Designing a minibinder against an M10 metallopeptidase domain

The site posed a mixed chemical problem: an exposed strand offered backbone hydrogen bonds, while neighbouring helices presented hydrophobic side chains interspersed with charged ones. A binder had to pair with the strand and cover the nonpolar surface without burying polar groups that lacked partners. The target was a peptidase M10 metallopeptidase domain-containing protein from Enterobacteriaceae, and the sequence used may represent a single domain.

Target sequence: MRAIYLSVQQAWNGKITYSVSGESEFAKKFQGKALPFDVRIISASQNEDWLVIATKVLPGADLRTYVDFKNSTVHVDSADLEKVAKCINCNNTLQVNIPHEAGHVLGYLDDDYDSSSPYVGDISGLMNVGMELRERYLKNATITLNIIMPETKFTLLNVTK

Starting minibinder, 85 residues: MPLLRISIIIRAIEDGYYFRLDIYPIYRGDDDEIEYEVTGRLYDSDDEILFTRTVYLRFDDDGNMVVRDENGERTIDIDKGEYVN

Structure prediction before any mutation:
């Protein structure tokens, strides 16, 4: 479990900042500050959270990693912690899979390597076959933040690739 | 198997305040439609909850975000990030 936490944190944390504006006490207090966006994986005390099913496999085994929205589960295996090439002729681009799967949950993101995606050519992106972040990955998360907090507007400031 | 939560956290590090966003998908009956239960909580430096709100999000066939709360369903213009109705 610690390797899963570290993998997600290394890909997502320390790279994204927000600003805040508006009439709420929070917005007034923190306007003008760059607020870090972090991903945390924590133990839950209740069955309301995502259940991570981790399966230890032999090296080279290929159990499919996927998100099961019907049962609120994420299926991962130990091979999902390894850097792999998901695409032939993608300039030797490597991906660790677990942070990619976290993007499906955190931002409601689809796979950019799907041939129907307008971003299929963005090979180095985390939601494609690379490890780089993109501002577009936060669009729906930003909207979600702003519909929940009254009198407060979060604005994406910076995404470090 | 341990139960794990994946959360988004927006932090005011020097002041200890943070906003936490928890996203939980809900399967909606027979039609295979997925809705997300999303709870936002604002915490102070003592981990006391200052604010909490839950909404339900889904995406329609055009990819627009549809938000359901105590006042009903409204659609968000994803380009503006604003309600259209």
């Amino acid at each position: 479990m610690r390797a899963i936490y570290l993998s997600v944190q290394q890909a997502w944390n320390g790279k994204i900042t927000y600003s805040v504006s508006g009439e709420s006490e929070f917005a007034k207090k923190f306007q003008g500050k760059a607020l870090p966006f972090d991903v945390r994986i924590i133990s839950a005390s209740q069955n309301e959270d995502w259940l991570v099913i981790a399966t230890k496999v032999l090296p080279g085994a290929d159990l499919r990693t996927y998100v099961d929205f019907k049962n609120s589960t994420v299926h991962v295996d130990s091979a999902d912690l390894e850097k792999v090439a998901k695409c032939i002729n993608c300039n030797n681009t490597l991906q660790v899979n677990i942070p990619h799967e976290a993007g499906h949950v955190l931002g409601y993101l689809d796979d950019d390597y799907d041939s129907s995606s307008p971003y299929v050519g963005d090979i180095s992106g985390l939601m494609n076959v690379g490890m780089e972040l993109r501002e577009r990955y936060l669009k729906n998360a930003t909207i979600t933040l702003n519909i929940i907090m009254p009198e407060t507007k979060f604005t994406l400031l910076n995404v470090t690739k | 198997m341990p139960l794990l939560r994946i959360s988004i956290i927006i932090r005011a590090i020097e002041d200890g305040y943070y906003f936490r966003l928890d996203i939980y998908p809900i399967y909606r009956g027979d039609d295979d439609e997925i809705e997300y239960e999303v709870t936002g909580r604002l915490y102070d430096s003592d981990d006391e909850i200052l604010f909490t709100r839950t909404v339900y999000l889904r995406f329609d066939d055009d990819g627009n975000m549809v938000v359901r709360d105590e006042n009903g369903e409204r659609t968000i213009d994803i380009d503006k990030g604003e309600y259209v109705n």

All structures were predicted, and each effect came from comparing modelled interfaces, with nothing measured.

In the starting model, the binder's first strand paired with target residues P36 to I42, and its later strands lay across target Y108 and the helix spanning K139 to I148. Each variant was made from the template, meaning the best design up to that point. Mutations always refer to the binder.

1. L4F+R5P, in the N-terminal loop, was predicted to bind better than the start. Binder L4 had touched target M1, I41 and V52 and made a backbone hydrogen bond with W50. The phenylalanine kept target I41 but otherwise lay against helix residues E101 and A102. Proline at position 5 gave up the arginine's salt bridge to target D49, kept the backbone hydrogen bond to I42 and added packing against that residue. Nearby, binder L3 gained target V105, and binder I6 gained target I41 and A102. A larger hydrophobic ring beside a backbone-stiffening proline may have seated the loop more snugly between strand and helix, though neither mutation was tested alone. Both entered the template.

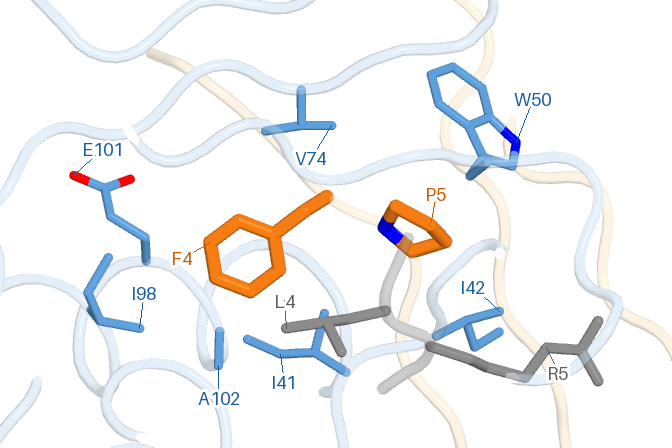
L4F+R5P near target I41, I42, W50, E101 and A102, with the old binder laid onto the new pose, old side chains in gray, new ones in orange and target residues in blue. Throughout, dashed lines are the polar contacts of just the one model drawn; the text goes by what most predictions agree on, which may be fewer bonds.

2. P2R+Y24R ranked about level with the template. Loop residue P2 had only grazed target T65. The arginine rested against it, formed salt bridges with target D80 and E101, and hydrogen-bonded to the backbone of target H75. On the second strand, however, replacing Y24 removed a contact with target I42 and supplied nothing lasting in return. The effects may have cancelled, or the new salt bridges may have barely repaid the cost of stripping water from their charges. Neither mutation was kept.

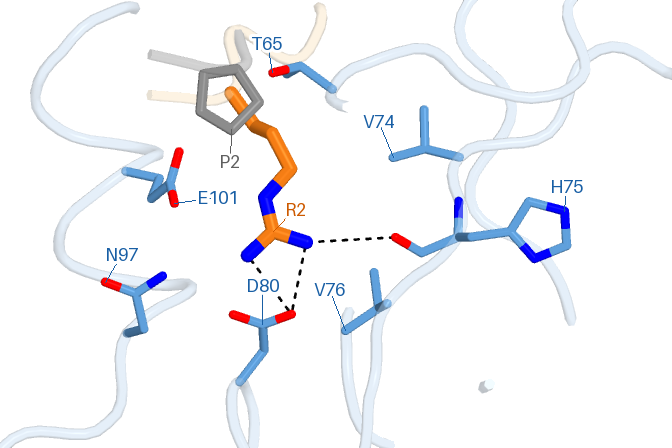
P2R with target T65, H75, D80 and E101.

3. V38E+V55I, on the third and fourth strands, gave a predicted gain. Position 38 exchanged a nonpolar contact with target I148 for a hydrogen bond to target Y108, whose hydroxyl is a natural partner for a carboxylate. Position 55 stayed against target I148, now with an extra carbon to cover it. Elsewhere, binder M1 gained target V76 and D80 and binder P2 gained target V74, while binder I10 lost target Y18 and binder L21 lost target T144 and L145. The hydrogen bond, fuller packing or these distant adjustments could each have contributed. This variant became the template.

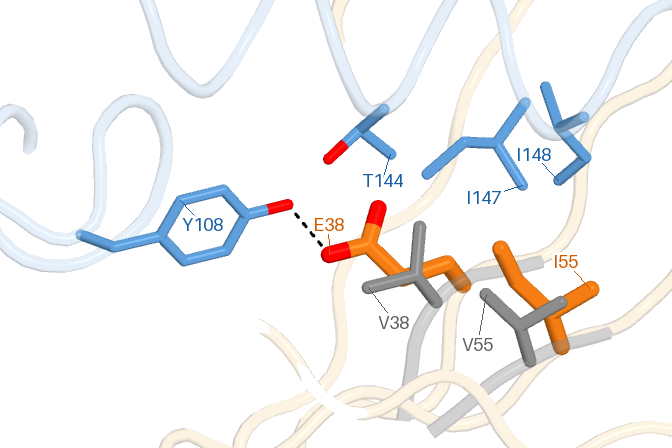
V38E+V55I with target Y108, T144, I147 and I148.

4. R11I+Y83L was predicted to bind far worse and was discarded. First-strand position 11 kept its backbone hydrogen bond to target P36, and seventh-strand position 83 lost only a faint contact with target I147. Yet the binder shifted on the target, and its M1 left the patch formed by target V76, D80 and I98. Arginine may have suited the nearby acidic target D38, its salt-bridge partner in the starting model, but the local contact changes did not explain so large a drop.

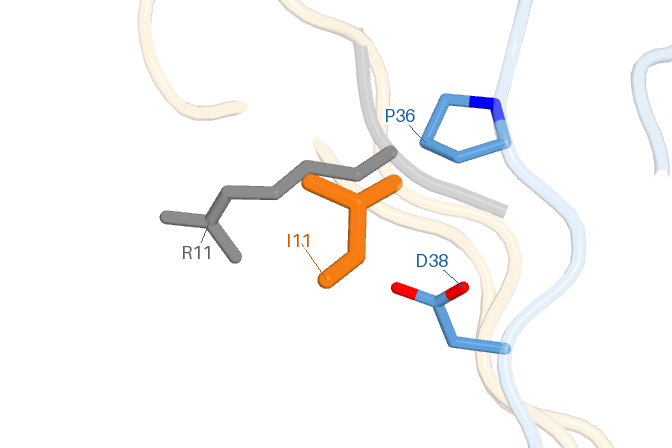
R11I with target P36 and D38.

5. P2H+D15F ranked lower than the template. Histidine at position 2 traded target V74 for T65, Y66 and E101, while the adjacent binder M1 lost its patch. In the loop after the first strand, binder D15 had touched target K29 and F30 and formed a salt bridge with K33; phenylalanine retained only the F30 contact. Removing an acid from this lysine-bearing edge was a plausible cost, although it could not be separated from the N-terminal rearrangement. The template stood.

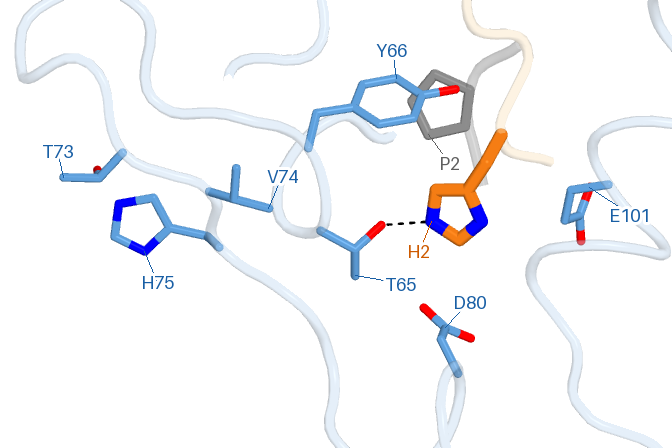
P2H with target T65, Y66, V74 and E101.

6. Y27Q+E38Y produced a predicted loss and was not kept. Glutamine on the second strand reached target F69, where binder Y27 had lacked a stable partner. Tyrosine at position 38 leaned on target T144 but gave up the hydrogen bond to Y108, and binder M1 again left its patch. An aromatic ring may have been too bulky at position 38, though the mutation at 27 could also have been responsible.

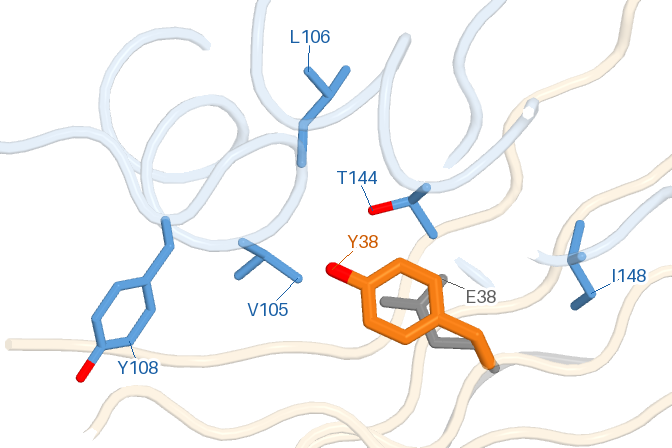
E38Y with target Y108, T144 and I148.

7. With P5Y+L57F, the design ranked far lower. Both positions kept their partners: target I42 for the loop tyrosine, and target Y108 and T144 for the fourth-strand phenylalanine. The binder as a whole moved, however, gaining a backbone hydrogen bond from its L3 to target A44 while its M1 lost the patch. Losing proline's rigidity or fitting a ring into leucine's space could have forced that adjustment. Keeping the same neighbours did not guarantee the same fit, and both mutations were dropped.

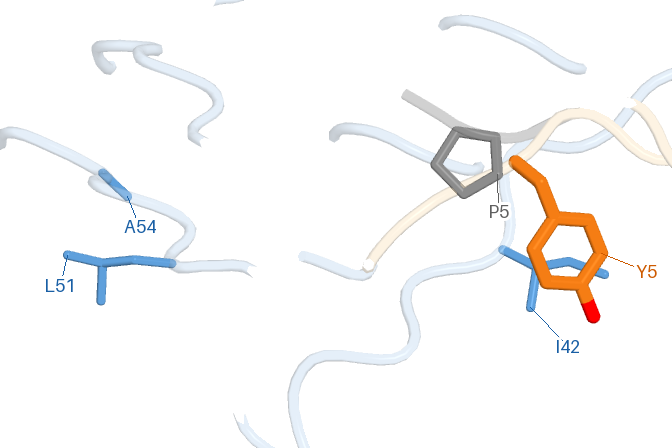
P5Y with target I42, L51 and A54.

8. E38V+E82R left predicted binding essentially unchanged. Restoring valine removed the hydrogen bond to target Y108 and left only glancing contacts with target Y108, T144 and I148. Position 82, on the seventh strand, had no consistent partner before or after. The hydrogen bond therefore looked dispensable, hinting that V55I had mattered in variant 3, although the accompanying E82R prevented a clean test. The template retained E38 and E82.

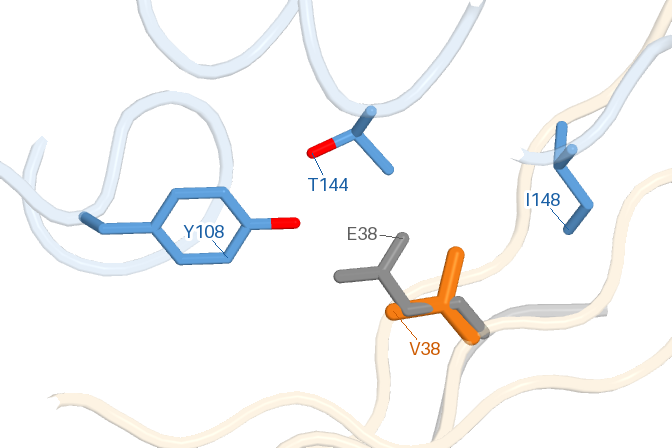
E38V with target Y108, T144 and I148.

9. F51L+L57W, both on the fourth strand, brought a large predicted loss. The smaller leucine still met target M149 and P150, and the larger tryptophan still met target Y108 and T144. Binder E38 even gained a hydrogen bond to target T144, although binder M1 lost its patch. As in variant 7, an aromatic residue at 57 accompanied a steep fall, suggesting limited room there. Thinner coverage at position 51 may have added to it. Neither mutation was carried forward.

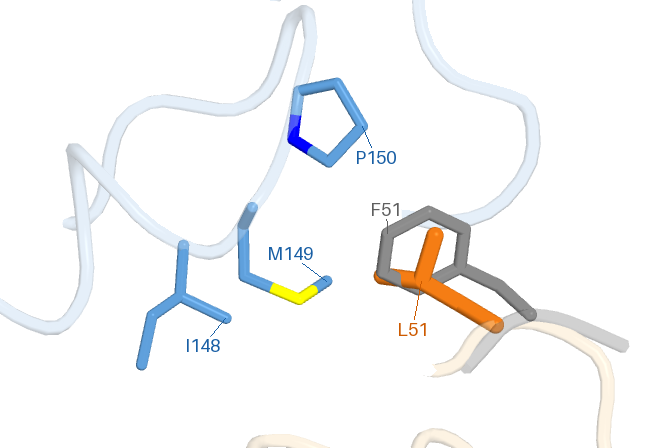
F51L with target I148, M149 and P150.

10. I9M+L57I made no appreciable difference to the ranking, so the template stayed. First-strand position 9 kept its backbone hydrogen bond to target D38 but stopped resting on target R40. Isoleucine at 57 preserved the contacts with target Y108 and T144. Its tolerance fitted the idea of a size limit, since isoleucine changes leucine's branching while keeping its volume.

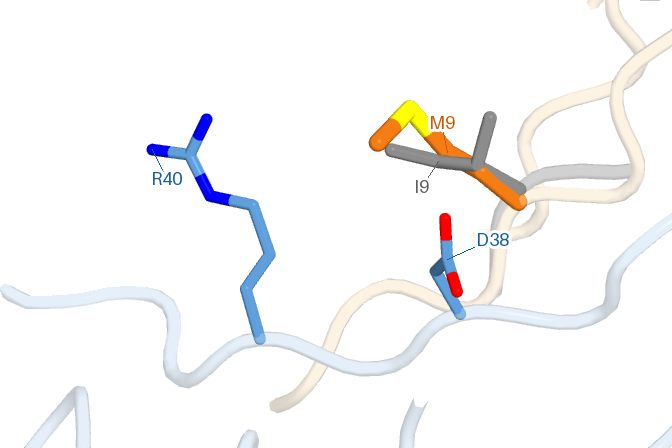
I9M with target D38 and R40.

11. D22H+I78L was predicted to bind worse and was set aside. Second-strand position 22 touched target I42 with either side chain. In a loop near the C-terminus, position 78 moved from target I143 to N140 and gained a hydrogen bond from its backbone to target K139. Binder M1 also lost its patch. Trading a hydrophobic neighbour for a polar one may have suited leucine poorly, but the histidine's share remained unknown.

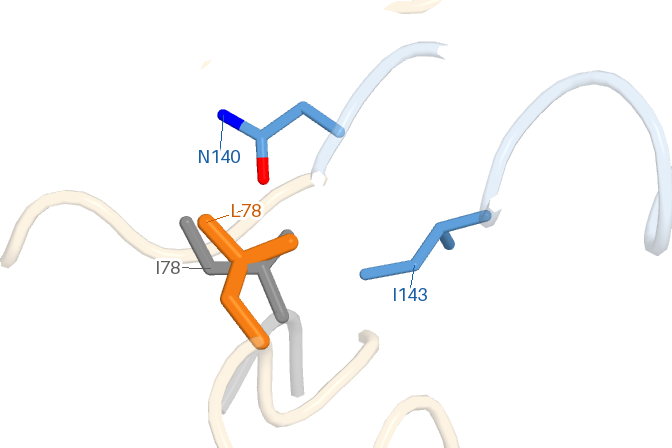
I78L with target N140 and I143.

12. I9A+Y83M ranked on a par with the template and did not replace it. Alanine lost the contact with target R40 while preserving the backbone hydrogen bond to D38, and methionine lost the tyrosine's slight touch on target I147. Strand pairing uses main-chain atoms, which could explain why so much of the side chain at position 9 was expendable. Tolerance of losing binder Y83 also pointed tentatively to R11I as the costlier mutation in variant 4.

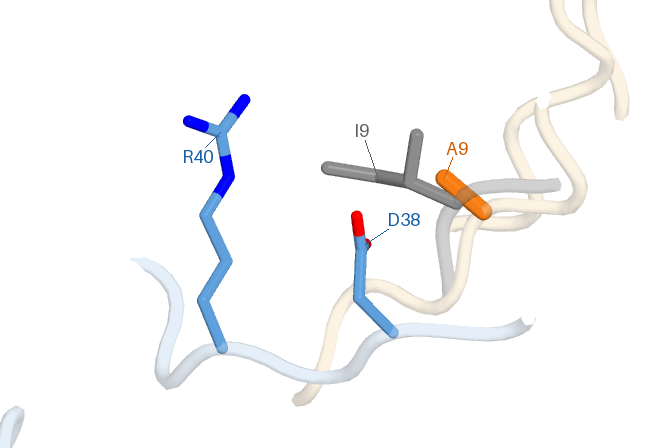
I9A with target D38 and R40.

13. For I26A+I76N, the predicted loss was large. Second-strand position 26 merely swapped a marginal contact with target W50 for one with F69. On the sixth strand, binder I76 had covered target I143 and I147, a helical turn apart, whereas asparagine held no lasting contact. The binder shifted and its M1 left the patch. A short polar amide is a poor match for exposed isoleucines, making I76N the likelier cause, though alanine could also have weakened the binder's sheet. The template was unchanged.

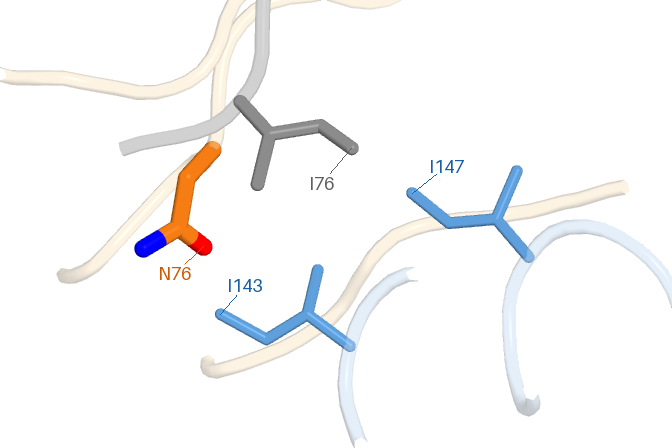
I76N with target I143 and I147.

14. P2F+I23W ranked far below the template and was rejected. Phenylalanine lost proline's contact with target V74 without finding a stable replacement, and binder M1 lost its patch. On the second strand, tryptophan retained isoleucine's contacts with target V105 and L106 and added a hydrogen bond to the V105 backbone. Crowding against this helix, a disturbed N-terminal loop or both may have outweighed that bond.

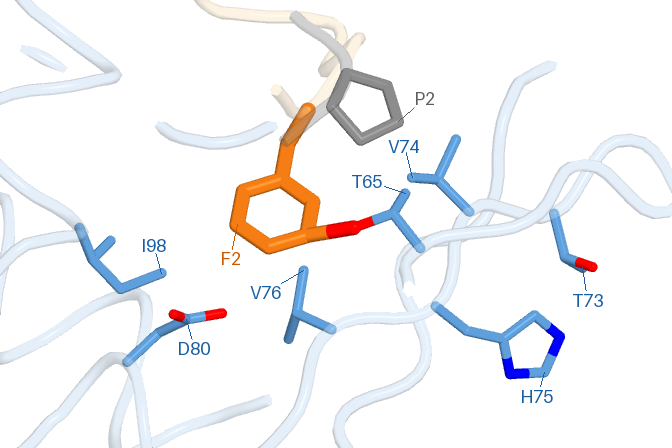
P2F with target T65, V74, V76, D80 and I98.

15. I9L+I23F was predicted to bind far worse and was not adopted. Leucine at 9 preserved both the backbone bond to target D38 and the contact with R40. Phenylalanine at 23 kept target L106 but exchanged V105 for Y108, and binder M1 lost its patch. Position 9 had tolerated more drastic changes, whereas both aromatic replacements at 23 accompanied large losses, so excess bulk at 23 was the more likely explanation.

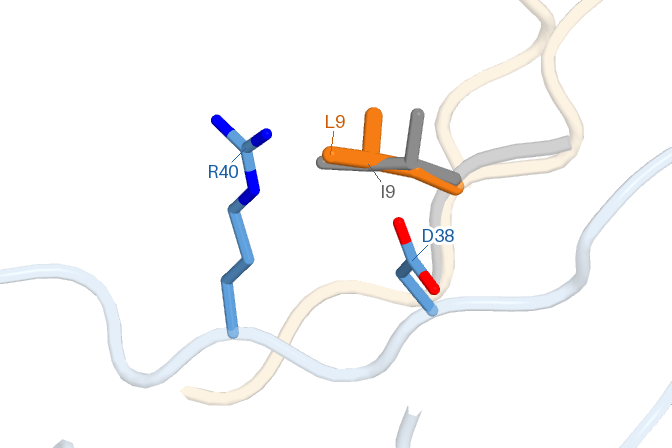
I9L with target D38 and R40.

The best design overall was variant 3, carrying L4F+R5P+V38E+V55I. It ranked far higher than the start, and its interface was predicted with confidence.

Final sequence: MPLFPISIIIRAIEDGYYFRLDIYPIYRGDDDEIEYEETGRLYDSDDEILFTRTIYLRFDDDGNMVVRDENGERTIDIDKGEYVN

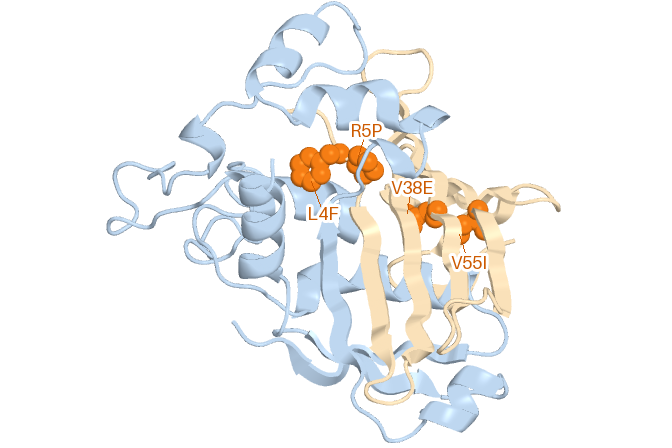
The whole final complex, with the target in pale blue, the binder in pale orange and the side chains of L4F+R5P+V38E+V55I as orange spheres.

The predictions favored a binder that paired its backbone at positions 5, 7, 9 and 11 with target I42, R40, D38 and P36, with hydrophobic side chains alongside. Binder I6, I8, I10 and F19 supplied much of that packing, although none was mutated. In the N-terminal loop, the preferred combination was phenylalanine at 4 and proline at 5. Binder M1 lost its hold on target V76, D80 and I98 in every lower-ranked variant, even after distant mutations, so this may have been a symptom of poorer fit as much as a cause.

Across the target's helices, the models favored medium-sized aliphatic side chains: binder I23 against target V105 and L106, binder I55 against target I148, binder L57 or isoleucine against target Y108 and T144, and binder I76 and I78 around target I143. At the edges, the acids of binder D15 and D79 met target K33 and K139. Position 9 was permissive, and position 38 accepted glutamate or valine. Because mutations came in pairs, the warnings remained inferences, but the predictions argued against aromatic residues at 23, 38 and 57, a polar residue at 76, and hydrophobic replacements for binder R11 and D15.